The starting design is a 63-residue minibinder with two helices that lie against an acylphosphatase from Digenea. All structures and outcomes here are computed rather than measured, so every effect on binding should be read as a prediction.

Target sequence: MSRLRKCDFEVFGRVQGVFFRKYASEYARKLDLVGWIKNTENNTVCGTFEGNEESVNLFKKWLTTTGSPKSRIDRCEFSSEKSIAERNFEGFVIRR

Starting binder sequence: SGLSSAEMEALLKELQRILEVLNRQISILKRIEKRSRNRRTRRRARRMIRILKRIRMKIDDLF

The two are predicted to dock like this:
């Protein structure tokens, strides 16, 4: 039985100025994930995502191993991982 | 309706090239800020870095 999960993240590396948020949001939407993603003042990308467990695990893998075509991912930190009863967002949006 | 798919793809490629130039310029300015013994030069480098990062953010935000 699939359950809903929530995960916060921060991605380190060459991840700003490479359309990281564009590619991440496109993939998150294909996975039916909700949440948000933003560029930080510390040259990282952070956010939160929620969805079924399989989709959450696929997105975690993409954030760790793939990224946008011109990105270089040095590491990704995941936090506040938990099961949730319902989605807390209506879509996946880029925060600016 | 503005741009065709082919025109959008070409624009994306050109914007990626601009972003790469901006990232190189920011890297150069960070080295100047770190190595310059002149306080005014370091201050100007920090200001230029902030401006270039804002431009980078605006281009990155187009999509």
């Amino acid at each position: 039985m699939s359950r809903l999960r929530k995960c916060d993240f921060e991605v380190f590396g060459r991840v700003q100025g490479v359309f990281f948020r564009k590619y991440a949001s496109e993939y998150a939407r294909k996975l039916d994930l909700v949440g948000w993603i933003k560029n930080t003042e510390n040259n990282t990308v952070c956010g939160t995502f929620e969805g079924n467990e399989e989709s959450v695990n696929l997105f975690k893998k993409w954030l760790t191993t793939t990224g946008s075509p011109k990105s270089r991912i040095d590491r990704c930190e995941f936090s506040s991982e938990k099961s949730i009863a319902e989605r807390n967002f209506e879509g996946f949006v880029i925060r600016r | 309706s503005g741009l065709s798919s082919a025109e959008m793809e070409a624009l994306l490629k050109e914007l990626q090239r601009i972003l790469e130039v901006l990232n190189r310029q920011i890297s150069i300015l960070k080295r100047i800020e770190k190595r310059s013994r002149n306080r005014r030069t370091r201050r100007r480098a920090r200001r230029m870095i902030r401006i270039l990062k804002r431009i980078r953010m605006k281009i990155d935000d187009l999509f």

From the binder's first helix, L12, Q16 and L19 gather around target F19, as does the binder's terminal F63. Binder L12 and F63 also reach target K22, while binder L19 and R56 rest against target G17. On the second helix, binder D60 hydrogen bonds to target N39 and to the backbone of the target loop at G17 and F19, and forms a salt bridge with target R21. Its neighbor D61 pairs with target R21 and R96. Each mutant alters the binder and is compared with the reference, the best design up to that point.

The first mutant combines L15V and D61Y, and it is a poorer predicted binder. Binder L15 only grazes target F19, but D61 sets a negative charge against target R21 and R96, which tyrosine cannot do. The mutant has no reliable pose, so the lost salt bridges are a likely explanation rather than a demonstrated one.

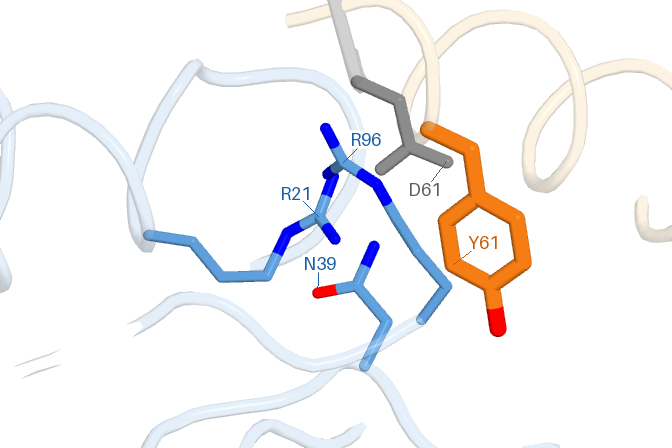
D61Y near target R21, N39 and R96, with the old side chain in gray, the new one in orange and target residues in blue. Throughout, dashed lines are the polar contacts of just the one model drawn; the text goes by what most predictions agree on, which may be fewer bonds.

D61M, made alone, is computed to be unfavorable and also leaves the pose uncertain. Methionine is flexible enough to lie along an arginine but has no charge to pair with it. Two quite different uncharged residues now suggest that this arginine-rich patch of the target prefers an acid.

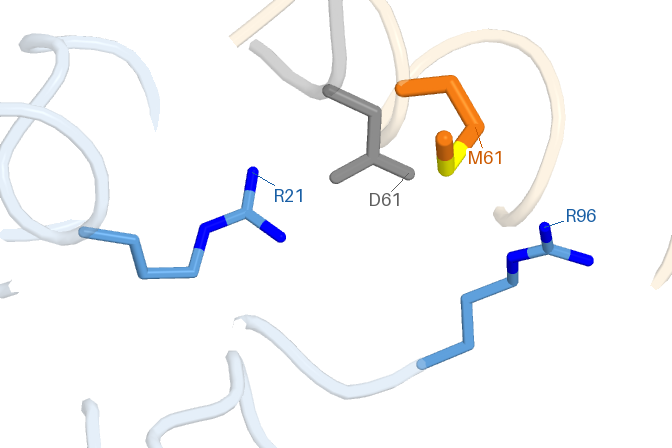
D61M beside target R21 and R96.

Pairing E20V with D60E gives a poorer predicted binder with no dependable placement. Valine removes an acid that lightly touches target K70. Glutamate keeps the charge of binder D60 but adds a carbon to its reach, which may misalign the hydrogen bonds to the target backbone. Either replacement could be responsible.

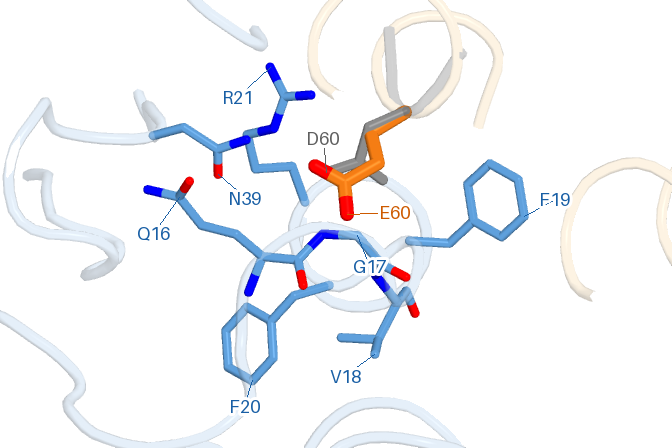
D60E, overlaid on the earlier pose, with target residues Q16 through R21 and N39.

On its own, D60Q is computed to be unfavorable, and the binder cannot be placed with confidence. Glutamine can still hydrogen bond, but it is longer and neutral. A carboxylate can accept bonds from backbone NH groups while pairing with target R21, and an amide probably cannot fill both roles.

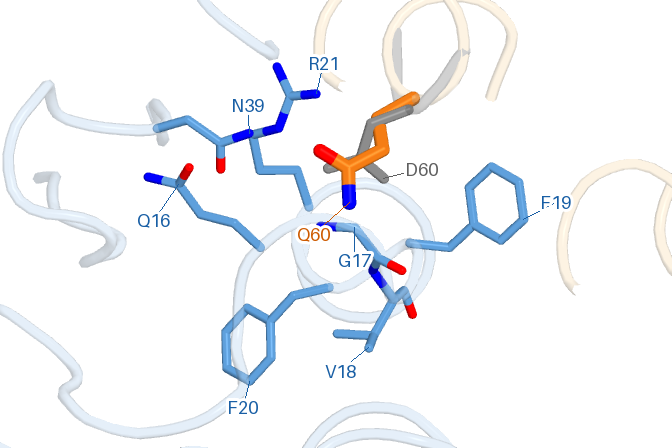
D60Q, overlaid on the earlier pose, with target residues Q16 through R21 and N39.

The mutant carrying E20Q and F63Q is a poorer predicted binder, again without a trustworthy pose. It neutralizes the acid near target K70 and removes the ring that lies against target F19 and K22. A polar amide seems a weak substitute for that ring, though the two effects cannot be separated.

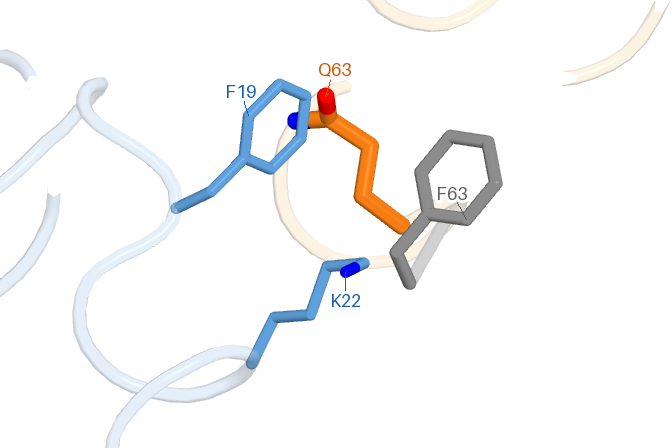
F63Q, overlaid on the earlier pose, with target F19 and K22.

K53Y, in the second helix, is computed to be unfavorable. Binder K53 merely brushes target N43, and the mutant yields no clear pose, so the contacts do not explain the result. A stiff ring may fit this polar edge less easily than a flexible lysine.

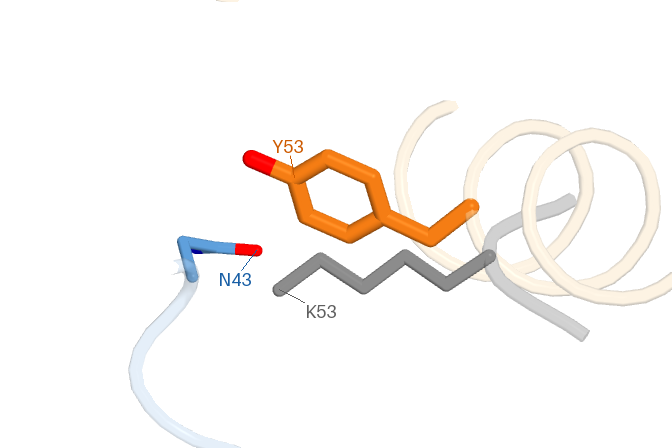
K53Y near target N43.

With S27E and M57Q together, the design is a far better predicted binder. Binder M57 has no steady contact, whereas the amide of Q57 hydrogen bonds to target N39, next to the site held by D60. Elsewhere, binder N23 gains a hydrogen bond to the backbone of target Q16, and binder R56 settles against that same residue. Position 27 makes no lasting contact before or after. The new bond from Q57 is an appealing explanation, but neither replacement is tested alone. Both are carried into the new reference.

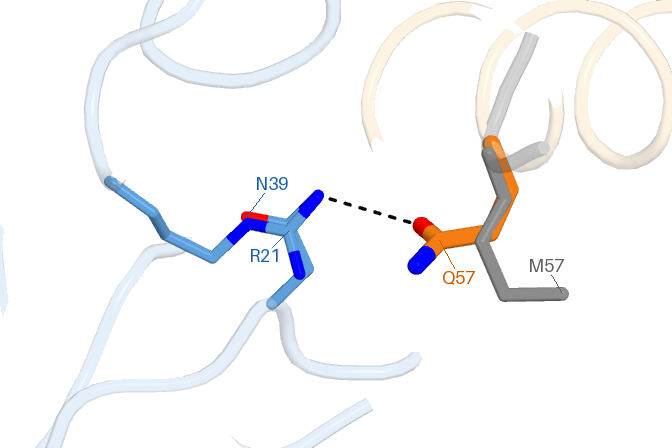
M57Q with target R21 and N39.

The combination of L15V and L19Q is computed to be strongly unfavorable. Position 15 touches target F19 as either leucine or valine, but Q19 loses the leucine's contact with that ring and keeps only target G17. Binder N23 also loses a hydrogen bond to the G17 backbone, D60 stops packing against G17, and F63 parts from target K22. A polar group in this nonpolar cluster plausibly loosens the surrounding interface.

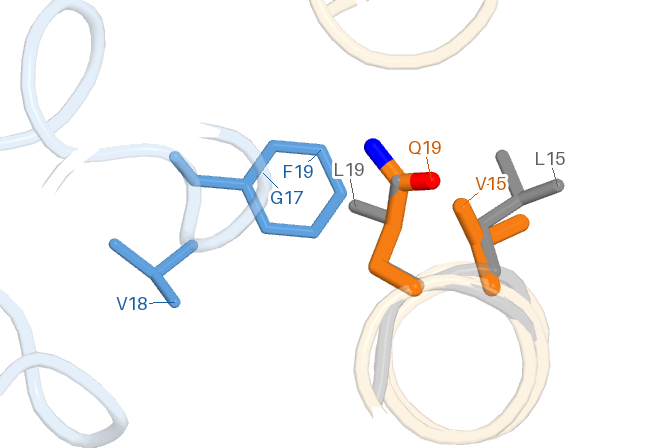
L19Q and L15V with target G17, V18 and F19.

I28R with K30E produces a better predicted binder. Where binder K30 hardly reaches target N43, E30 hydrogen bonds to it, and binder E27 now forms a salt bridge with target R14. Position 28 has no steady target contact with either side chain. Trading a positive charge for a negative one may make this stretch of helix a better neighbor for R14. Both replacements join the reference.

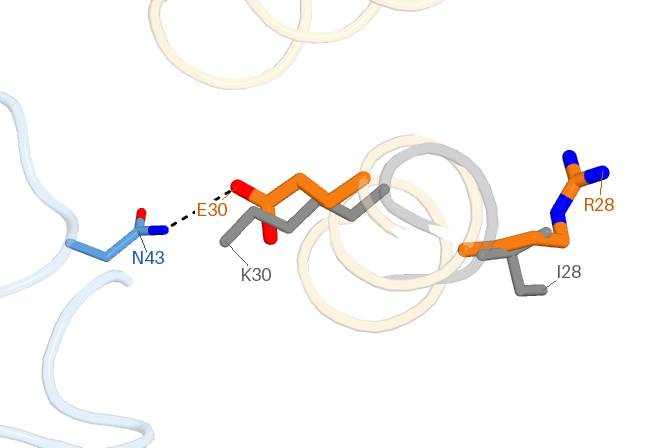
K30E and I28R, with target N43.

A mutant with L12M and Q57N is a poorer predicted binder. Methionine extends the contacts of binder position 12 from target F19 to K22 and Y23. Asparagine, one carbon shorter than glutamine, loses the hydrogen bond to target N39 and only skims Q16, R21 and N39. The wider packing apparently does not make up for that bond, although methionine could carry a cost of its own.

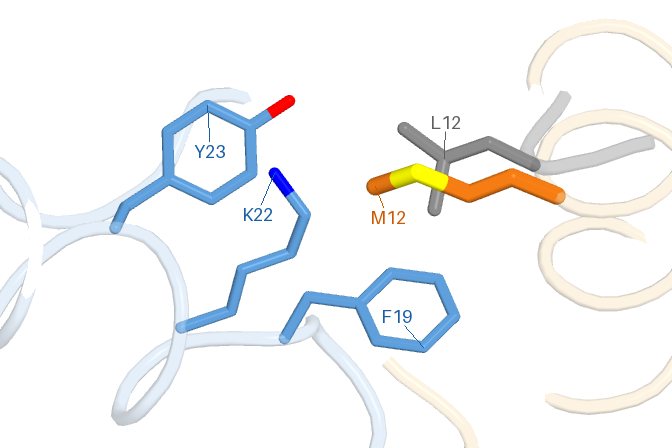
L12M with target F19, K22 and Y23.

Applying E27S and D60Q is computed to be strongly unfavorable, and no convincing pose remains. Serine removes the acid paired with target R14, while glutamine removes the one paired with R21 and bonded to the loop backbone. D60Q is already unfavorable alone in the starting design, so this mutant cannot tell us how much binder E27 contributes.

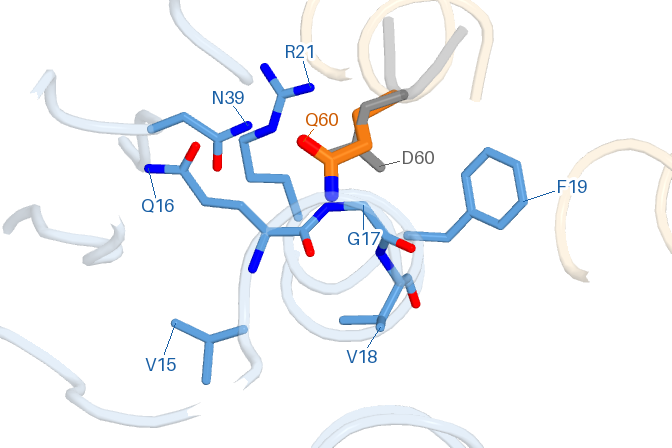
D60Q, overlaid on the earlier pose, with target V15 through F19, R21 and N39.

Q16M together with K53L makes a poorer predicted binder. In the reference, binder Q16 hydrogen bonds to the backbone of target G17 and lies against F19 and K70, and binder K53 bonds to target N43. Methionine touches target F19 and P69 but gives up the hydrogen bond, and leucine has no steady contact. Binder L15 and E20 gain some packing, yet the bonds from binder N23 and R56 to target Q16, and from binder E30 to target N43, disappear. Nonpolar contact seems a poor trade for this polar network.

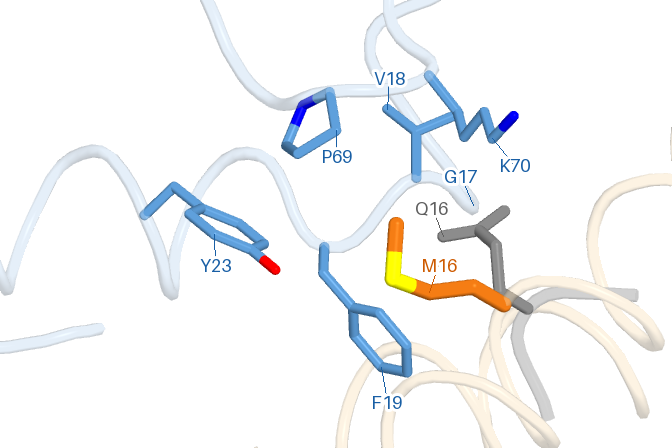
Q16M with target G17, V18, F19, Y23, P69 and K70.

L12P and V21P leave predicted binding about the same. Binder P12 retains target F19 and adds K22, while position 21 has no steady contact either way. Binder L15 picks up target F19 as binder Q16 loses it, and binder N23 meets target R14. Proline usually disrupts helices, so this result is weak evidence that a real helix would tolerate the pair. The reference stays as it is.

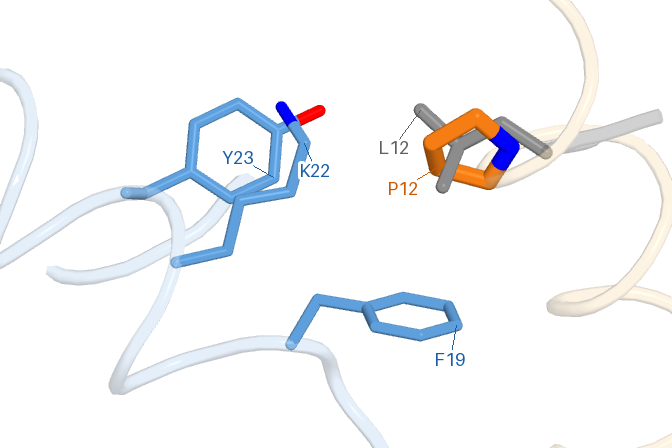
L12P with target F19, K22 and Y23.

The single replacement I51R is computed to be favorable. Neither side chain at this second-helix position holds a contact with the target, so the interface offers no direct explanation. Arginine may suit the binder's own surface better than isoleucine. It is kept in the reference.

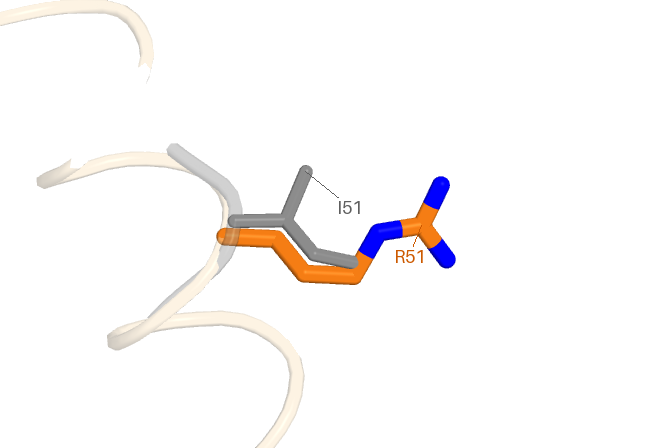
I51R, with no target residue close enough to be drawn.

Together, N38S and K53R are computed to be roughly neutral. Binder position 38 lies in a loop and makes no steady target contact. Arginine preserves the charge of binder K53 but only grazes target N43, and the hydrogen bonds from binder E30 to N43 and from binder Q16 to target G17 are lost. Individual bonds can evidently come and go with little predicted effect. Neither replacement is adopted.

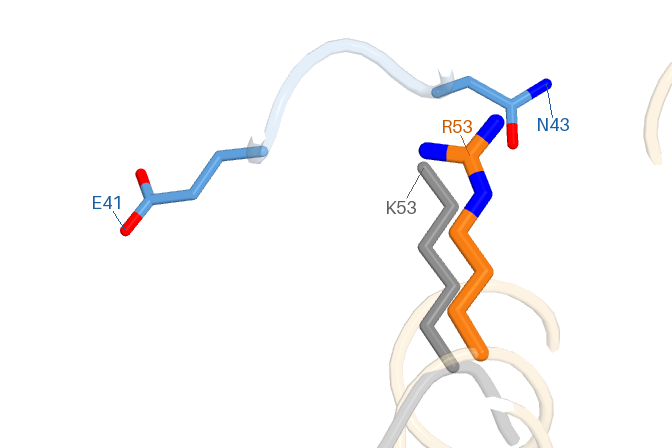
K53R with target E41 and N43.

L12T with F63I gives a much poorer predicted binder. Binder T12 still touches target F19, and I63 still touches F19 and K22, so the pattern of contacts does not account for the drop. Both new side chains are smaller and branch close to the backbone, and they may cover the target ring less fully.

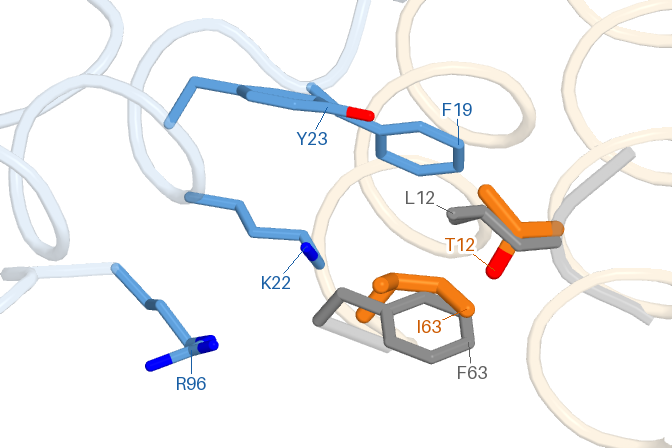
F63I and L12T with target F19, K22, Y23 and R96.

Combining E30V and D60H is computed to be strongly unfavorable and leaves no credible pose. Valine cannot make the hydrogen bond from binder E30 to target N43. Histidine puts a bulky ring with no negative charge where binder D60 meets the target loop and R21. That second loss fits the other results at position 60, though it is not isolated here.

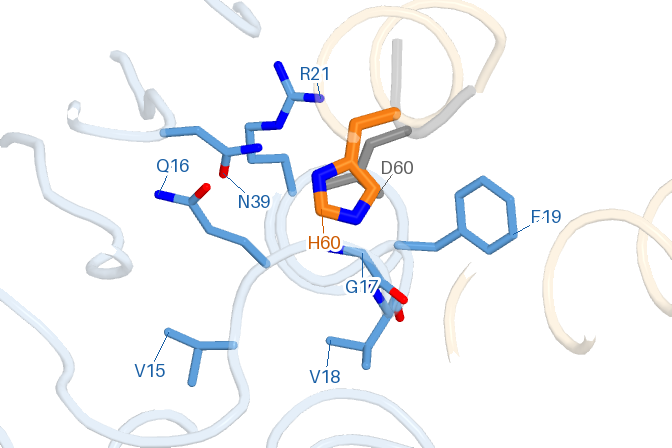
D60H, overlaid on the earlier pose, with target V15 through F19, R21 and N39.

The best design overall carries S27E, I28R, K30E, I51R and M57Q. It is a far better predicted binder than the starting design, and its interface is modeled with confidence.

Final binder sequence: SGLSSAEMEALLKELQRILEVLNRQIERLERIEKRSRNRRTRRRARRMIRRLKRIRQKIDDLF

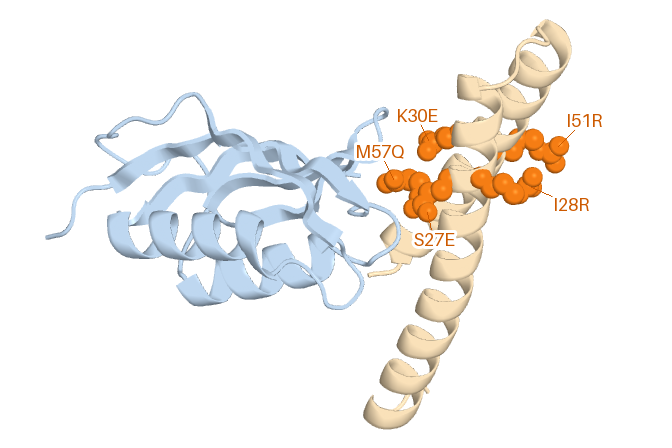
The final complex, with the target in pale blue, the binder in pale orange and side chains that differ from the start as orange spheres.

For this target, the predictions favor aspartate at binder position 60, where a short acid engages the G17 to F19 backbone along with R21 and N39, and an acid at 61 facing target R21 and R96. Around target F19, they favor sizable nonpolar side chains, especially binder L19 and F63, supported by L12, although that evidence comes from paired replacements.

Around this core, the favored contacts are polar. Binder Q16, N23 and R56 hydrogen bond to the target loop at Q16 and G17, Q57 reaches target N39, and E30 and K53 meet target N43. Binder E20 and E27 complement target K70 and R14, while arginine at 51 is favored without any steady contact. The predictions argue against lengthening or neutralizing D60, removing the charge of D61, shortening Q57, making the cluster around target F19 smaller or more polar, and exchanging the surrounding hydrogen-bonding residues for hydrophobic ones.